# Minibinder design against bacterial ribosomal protein uL10

This site on the large ribosomal subunit protein uL10 posed a mixed chemical problem. An arginine-rich helix lay beside strands and loops exposing methionine, proline and backbone, so a binder had to accommodate positive charge, hydrogen bonding and nonpolar surface together.

Target sequence: MSKLVKQMQMEALRRTFTGVQDLILLNIQRLDARTTTQVRLDLRKKNIRLHMVKNTLASRVFKELGLEVPERCWQGPTIVAWGSTGIAQLAREIENWAERIRSEKPQVVFEPKVAIVEKRSVSFEEAKRFPTREEALGRVVGMILAAASNLVAQLQAPASRLAGQIKARAETHPPSSPA

Starting 67-residue minibinder: MSLVERFEEEFERIMEGDEEDKDEKLLEHINRVAAAADEVEDDDEYFELLMLLDEYLDDYLEFREAQ

In silico complex, binder last:
Amino acid sequence: MSKLVKQMQMEALRRTFTGVQDLILLNIQRLDARTTTQVRLDLRKKNIRLHMVKNTLASRVFKELGLEVPERCWQGPTIVAWGSTGIAQLAREIENWAERIRSEKPQVVFEPKVAIVEKRSVSFEEAKRFPTREEALGRVVGMILAAASNLVAQLQAPASRLAGQIKARAETHPPSSPA
Amino acid sequence: MSLVERFEEEFERIMEGDEEDKDEKLLEHINRVAAAADEVEDDDEYFELLMLLDEYLDDYLEFREAQ
Repeated sequence: MSKLVKQMQMEALRRTFTGVQDLILLNIQRLDARTTTQVRLDLRKKNIRLHMVKNTLASRVFKELGLEVPERCWQGPTIVAWGSTGIAQLAREIENWAERIRSEKPQVVFEPKVAIVEKRSVSFEEAKRFPTREEALGRVVGMILAAASNLVAQLQAPASRLAGQIKARAETHPPSSPA
Repeated sequence: MSLVERFEEEFERIMEGDEEDKDEKLLEHINRVAAAADEVEDDDEYFELLMLLDEYLDDYLEFREAQ
């Protein structure tokens, strides 16, 4: 890849992700084009975008933007999902598709690598348990994520050992916000 | 001509066509690019093919939305 093309791609990444605080990194492999299109169309209707990134460029840009991603996550193909109103909806929609694909197409890889919440890394399992904005009002969770997410990021692949930190950080997910 | 350049020429040819099966041909082409990416051993070629795939999916979605 030429130096100029690399610089253009990094600038495009900066434009796309400046101001983004919540996102999910995904590993998607062997997903057929028809299904990929259905996933992307469904997610676009919900204001969620998917974009493939080159690991070497994205890791540098994300560091510049303060997005905390464990270095182990920059292995293999990386698709970034972002654009929802918060991490709870984003993780829920990604999990819905991951479960459907897992059941219908066992040879396909559709796996979250990590979630980023307010620029800090957390496990995808923990991200699924985050309250919506409305649910969080009764329990404003400060940034307990800052210290715990550094530890969580180091432990997530290949083992997700987060139970204590998830409890300290995650609220119960109250059934108070229908979409 | 490189593999990427061949895929680019074929995608453009399909996009310029007006055939009734254009939708199916675009998806079939995208699947061929994905299959090629699965067989490539060189990491740089692999990521080039995945980036191409991502751009073709975006173009295909715009085509679908314009229908």

The binder engaged mainly through its third helix, with help from the second. All structures and effects below were predicted by a structural model and remain unverified by experiment. Each mutant was compared with the template, the best design up to that point. Residues belong to the binder unless assigned to the target.

## 1. M51N/L57Q

In the presence of M51N/L57Q, predicted binding appeared greatly diminished. On helix 3, Met51 had packed against target Met52 and Val53, and Leu57 against target Thr36 and Arg40. The mutant could not be placed reliably, perhaps because short, polar asparagine covered the strand poorly.

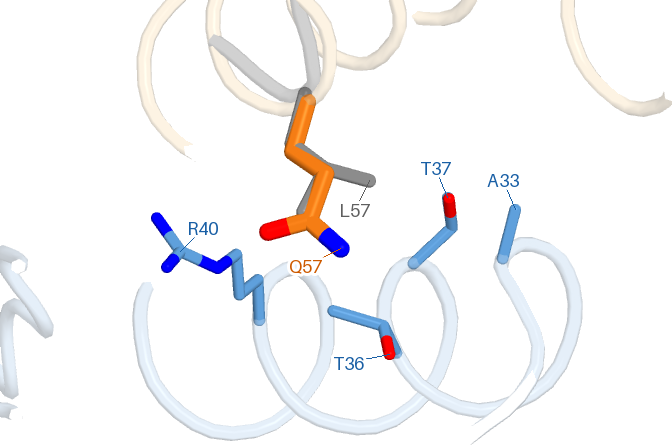
L57Q laid onto the template's pose near target Thr36, Thr37 and Arg40, with the old side chain gray, the new one orange and target residues blue. The close-ups each come from a single predicted structure, whose polar contacts are dashed; only those that persist from model to model count as bonds in the text.

## 2. Y46W/L50V

With Y46W/L50V, modelled binding deteriorated sharply versus the template, and no dependable pose emerged. Tyr46 and Leu50 had both rested on target Pro77, with Leu50 also reaching target Met52. Enlarging one while shortening the other may have spoiled their fit.

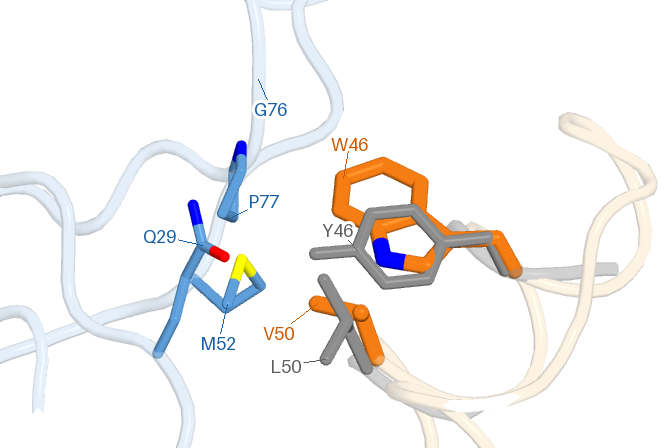
Y46W/L50V laid onto the template's pose near target Met52, Gly76 and Pro77.

## 3. A34K/E65L

The A34K/E65L mutant was dropped, being predicted to bind worse. Its placement was uncertain. Ala34, on helix 2, had made no steady contact, whereas Glu65 had formed a salt bridge with target Arg44 that leucine could not supply.

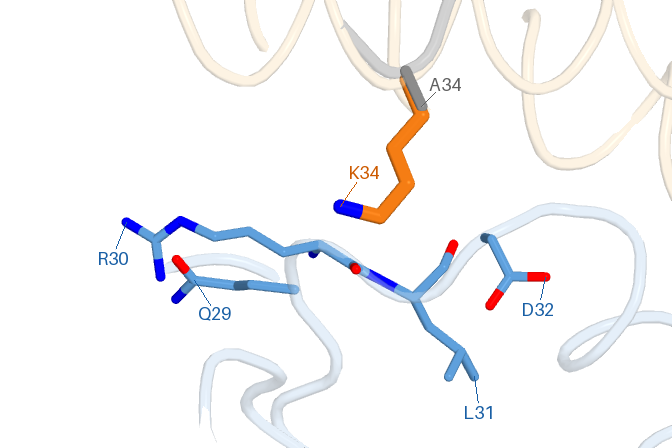
A34K laid onto the template's pose near target Arg30, Leu31 and Asp32.

## 4. N31D/L61I

With N31D/L61I, binding was likely to be comparable, and the template stayed. Asp31 kept asparagine's hydrogen bond to the backbone of target Ala33. Ile61 still packed on target Arg40, Leu41 and Arg44 but left Thr37, while Asp58 lost its bridge to target Arg44. Both replacements were close in size to the originals, which probably helped.

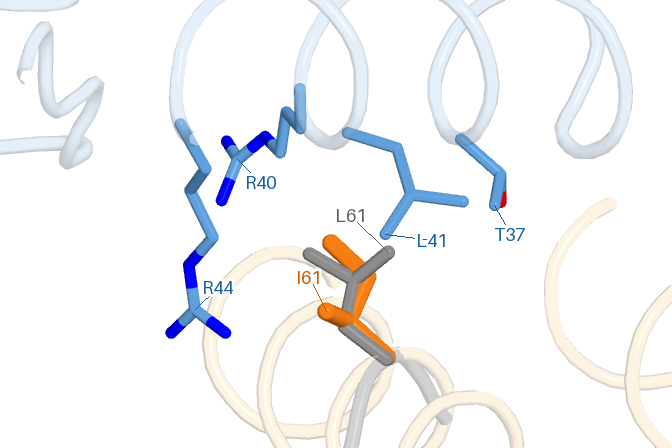
L61I beside target Thr37, Arg40, Leu41 and Arg44.

## 5. L50K/M51Q

Applied to this binder, L50K/M51Q was predicted to be highly detrimental, leaving no trustworthy pose. The original pair had covered target Met52, Val53 and Pro77. Burying a charge and an amide against these nonpolar residues would probably be costly.

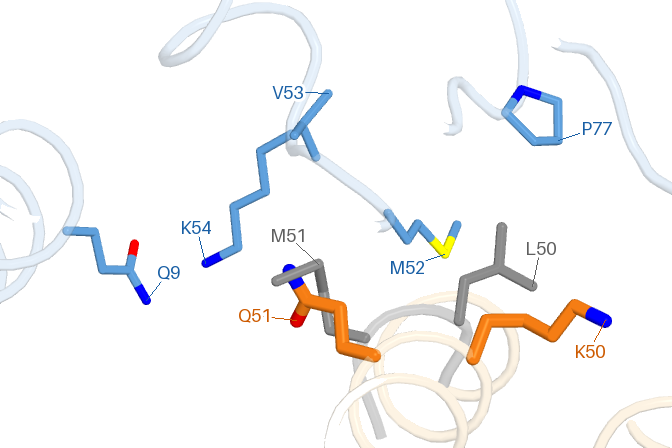
L50K/M51Q beside target Met52, Val53 and Pro77.

## 6. L27H/N31Q/F47M

Under L27H/N31Q/F47M, computed binding appeared diminished. Met47 added target Met52 and Pro77 to phenylalanine's contact with target Gly76. However, His27 kept target Arg34 but lost Ala33, Gln31 lost the backbone hydrogen bond there, and Ile30 also disengaged. Loosening helix 2 may have outweighed the added packing.

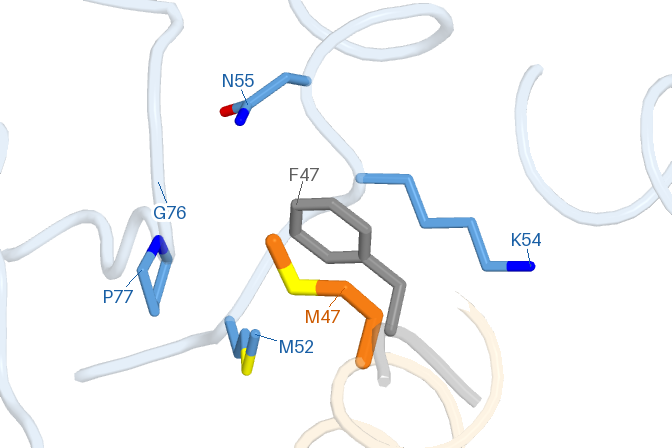
F47M beside target Met52, Gly76 and Pro77.

## 7. M51Y/E62D

With M51Y/E62D, predicted binding improved, and this mutant became the template. Tyr51 retained target Met52 and Val53 and extended to Lys54, plausibly through its broad ring. Asp62 formed a salt bridge with target Arg44, where Glu62 had lacked a steady partner. Either could have offset the lost packing on target Ala33 and Thr37.

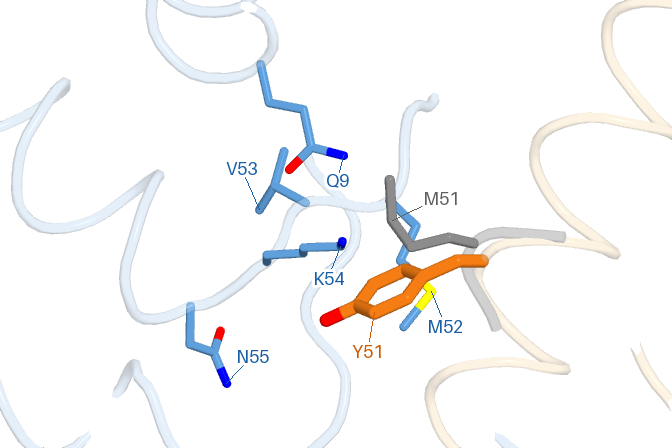
M51Y beside target Met52, Val53 and Lys54.

## 8. A34K/L57Q

The A34K/L57Q mutant was predicted to bind better and was kept as the template. Lys34 only grazed the target. Gln57 preserved leucine's packing on target Thr36 and Arg40 and added hydrogen bonds to Thr37 and the Ala33 backbone, suggesting that an amide suited this polar spot. In hindsight, M51N and E65L were the likelier liabilities in mutants 1 and 3.

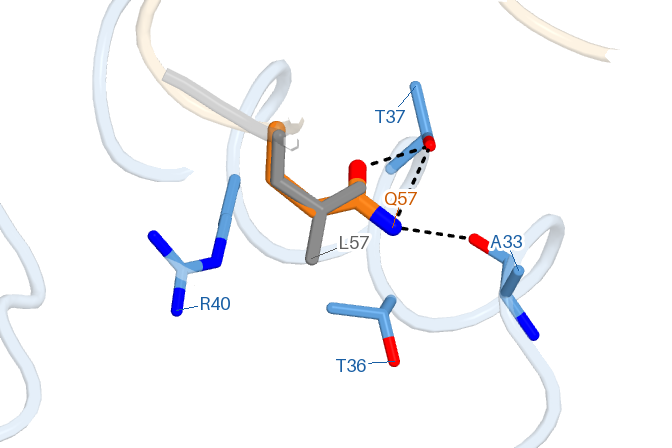
L57Q beside target Ala33, Thr36, Thr37 and Arg40.

## 9. E48H/L50Y/E65Q

With E48H/L50Y/E65Q, binding was likely to be far poorer, and the pose was unresolved. Glu48 had only brushed target Lys54. More plausible causes were tyrosine crowding Leu50's place on target Met52 and Pro77, and neutral Gln65 forfeiting the bridge to target Arg44.

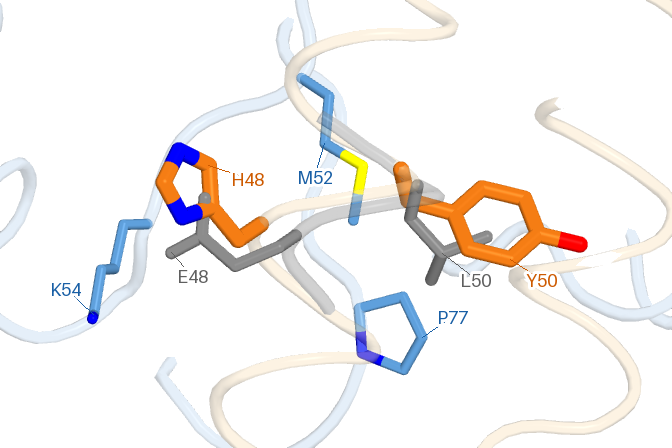
L50Y/E48H beside target Met52, Lys54 and Pro77.

## 10. D58W/E65R

On this template, D58W/E65R was predicted to be very harmful, with no convincing placement. Both acids had paired with target Arg44. Replacing them with a bulky ring and a positive charge probably turned attraction into repulsion.

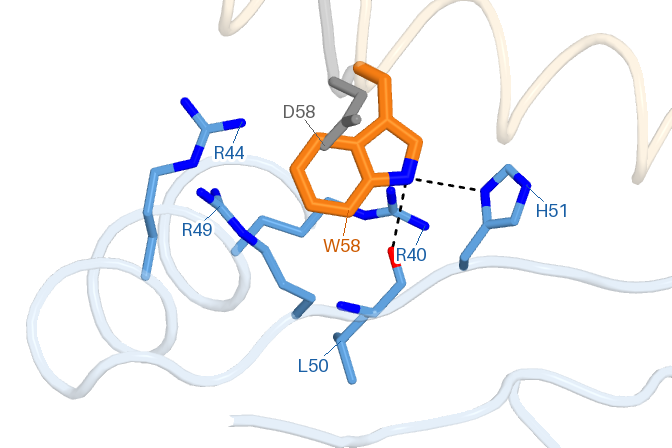
D58W beside target Arg40, Arg44 and His51.

## 11. K34L/D58Y/L61W

In the presence of K34L/D58Y/L61W, modelled binding appeared much weaker and the pose uncertain. Lys34 had been peripheral, but Asp58 had bridged target Arg44, and Leu61 had nestled against target Arg40, Leu41 and Arg44. Two large aromatics removed a charge and may have overfilled this space.

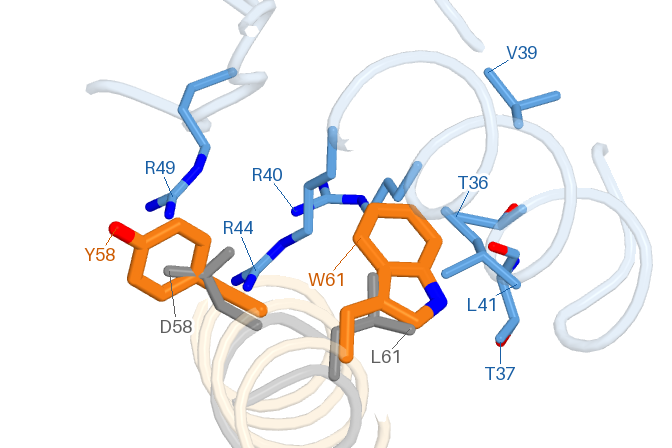
L61W/D58Y laid onto the template's pose near target Arg40, Leu41 and Arg44.

## 12. D54E/D58N/L61M

With D54E/D58N/L61M, computed binding deteriorated steeply, leaving no reliable arrangement. Asp54 had bridged target Arg40 and hydrogen-bonded to target His51 and the Met52 backbone, a network that an extra methylene could disturb. Asn58 also gave up a charge, and Met61 lost leucine's branching.

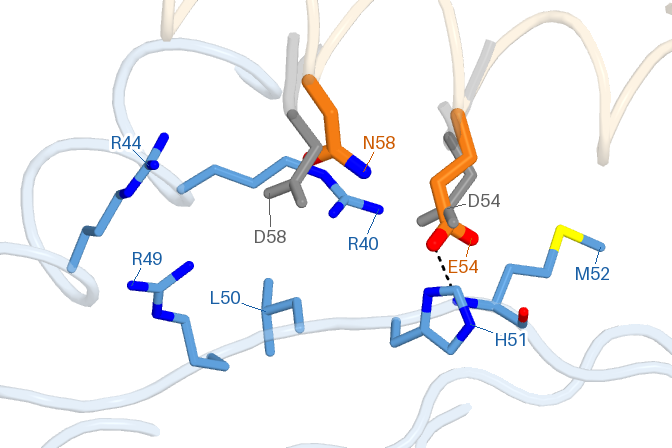
D54E/D58N beside target Arg40, Arg44, His51 and Met52.

## 13. L61K/E65Q

The L61K/E65Q mutant was discarded, with far worse predicted binding and no settled pose. It put a positive charge where leucine had packed against target Arg40 and Arg44 and neutralized a partner of the latter, probably making the electrostatics unfavorable.

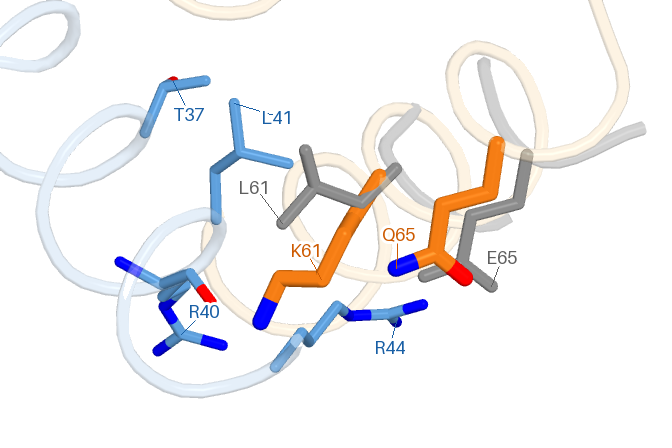
L61K/E65Q laid onto the template's pose near target Arg40, Leu41 and Arg44.

## 14. N31K/L50I/Y51V

With N31K/L50I/Y51V, binding was expected to be much poorer, and the model found no firm placement. Asn31 had scarcely met the target, while Leu50 and Tyr51 had covered target Met52. Their replacements stayed nonpolar, but β-branched side chains may have lacked the necessary shape or reach.

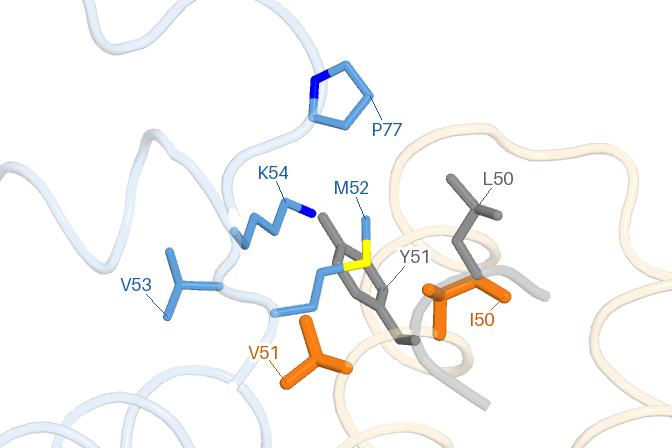
Y51V/L50I beside target Met52, Lys54 and Pro77.

## 15. L27F/D58E/L61V

Applied to this binder, L27F/D58E/L61V was predicted to be strongly beneficial, and it became the template. Phe27 packed on target Ala33 and Arg34, where leucine no longer held steady contact. The longer Glu58 bridged target Arg40 as well as Arg44. Val61 kept leucine's partners, and its smaller size perhaps let Arg64 reach target Leu41. The individual contributions could not be separated.

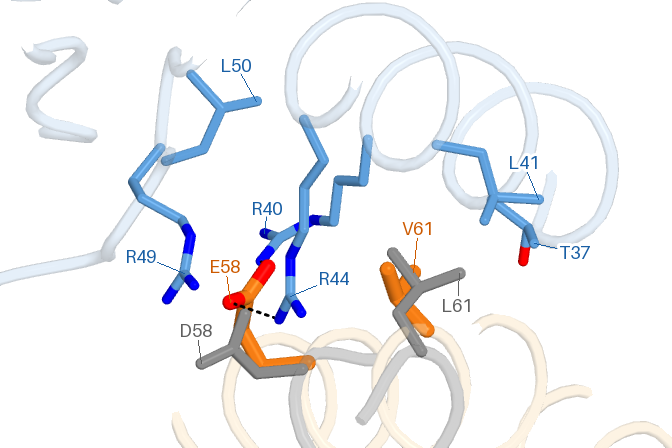
L61V/D58E beside target Arg40, Leu41 and Arg44.

## 16. I30V/Y46M/Y60F

Under I30V/Y46M/Y60F, predicted binding appeared greatly diminished. Phe60 loosened tyrosine's packing on target Thr37, and Met46 lost a faint contact with target Gln29, yet Val30 packed more closely on target Ala33. These small shifts did not explain so large a decline.

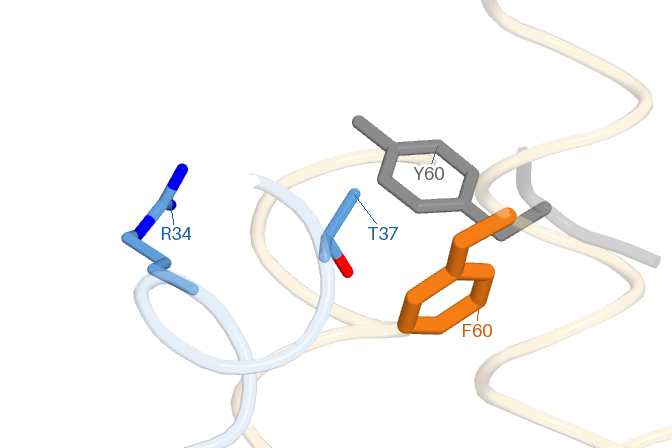
Y60F beside target Arg34 and Thr37.

## 17. F27L/K34Y/Y51L

With F27L/K34Y/Y51L, modelled binding deteriorated versus the template. Tyr34 packed along target Leu31, Asp32 and Ala33 and hydrogen-bonded to target Thr36, going well beyond lysine's light touch. Both leucines kept their predecessors' partners, so the contacts offered no explanation, although the lost aromatic surface may have mattered.

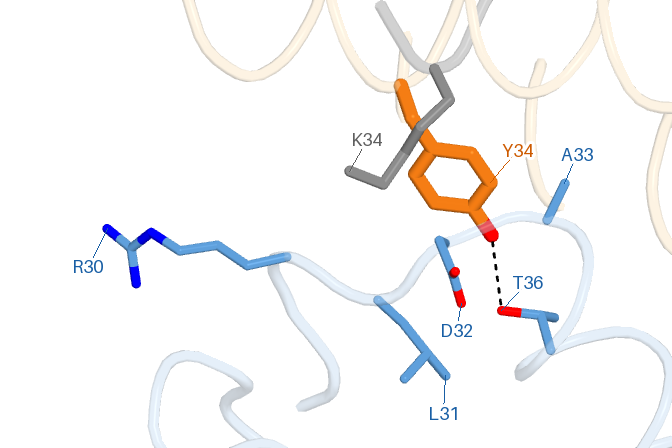
K34Y beside target Leu31, Asp32, Ala33 and Thr36.

## 18. F27L/E48D

The F27L/E48D mutant was set aside, being predicted to bind worse. Leu27 still met target Ala33 and Arg34, but Asp48 lost glutamate's marginal contact with target Lys54, and Gln57 lost its backbone hydrogen bond. Together with mutant 17, this suggested a preference for Phe27 without isolating it.

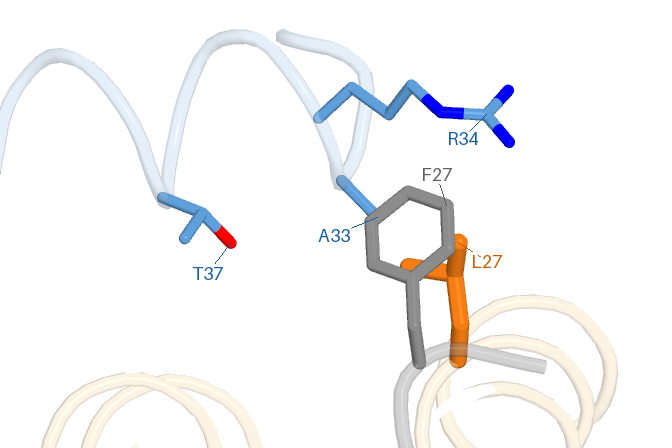
F27L beside target Ala33, Arg34 and Thr37.

## What the predictions favored

The best design was mutant 15, carrying L27F/A34K/M51Y/L57Q/D58E/L61V/E62D. It had a confidently modelled interface and far better predicted binding than the starting design.

Final sequence: MSLVERFEEEFERIMEGDEEDKDEKLFEHINRVKAAADEVEDDDEYFELLYLLDEYQEDYVDFREAQ

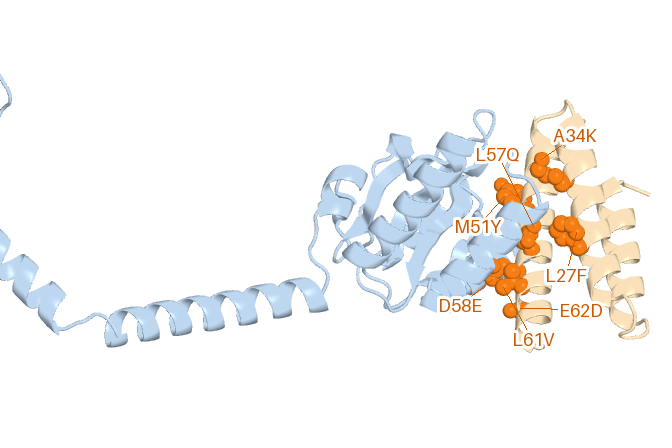
The final complex, with the target pale blue, the binder pale orange and side chains differing from the start as orange spheres.

Because mutations always came in groups, preferences at single positions were inferences. The predictions favored acids facing target Arg40 and Arg44: Asp54, which also hydrogen-bonded to the target's strand, together with Glu58, Asp62 and Glu65. Among them, position 61 suited a compact, branched hydrophobe such as valine.

Over target Met52 and Pro77, the preferred cover came from Phe47, Leu50 and the neighboring Tyr51. Around target Ala33 to Thr37, the model favored packing from Phe27 and Tyr60 and hydrogen bonds from Gln57.

The changes to avoid, on these predictions, were removing the acid at 58 or 65, placing lysine or tryptophan at 61, putting a small or amide side chain at 51, and replacing Leu50, since every mutant that altered it fared far worse.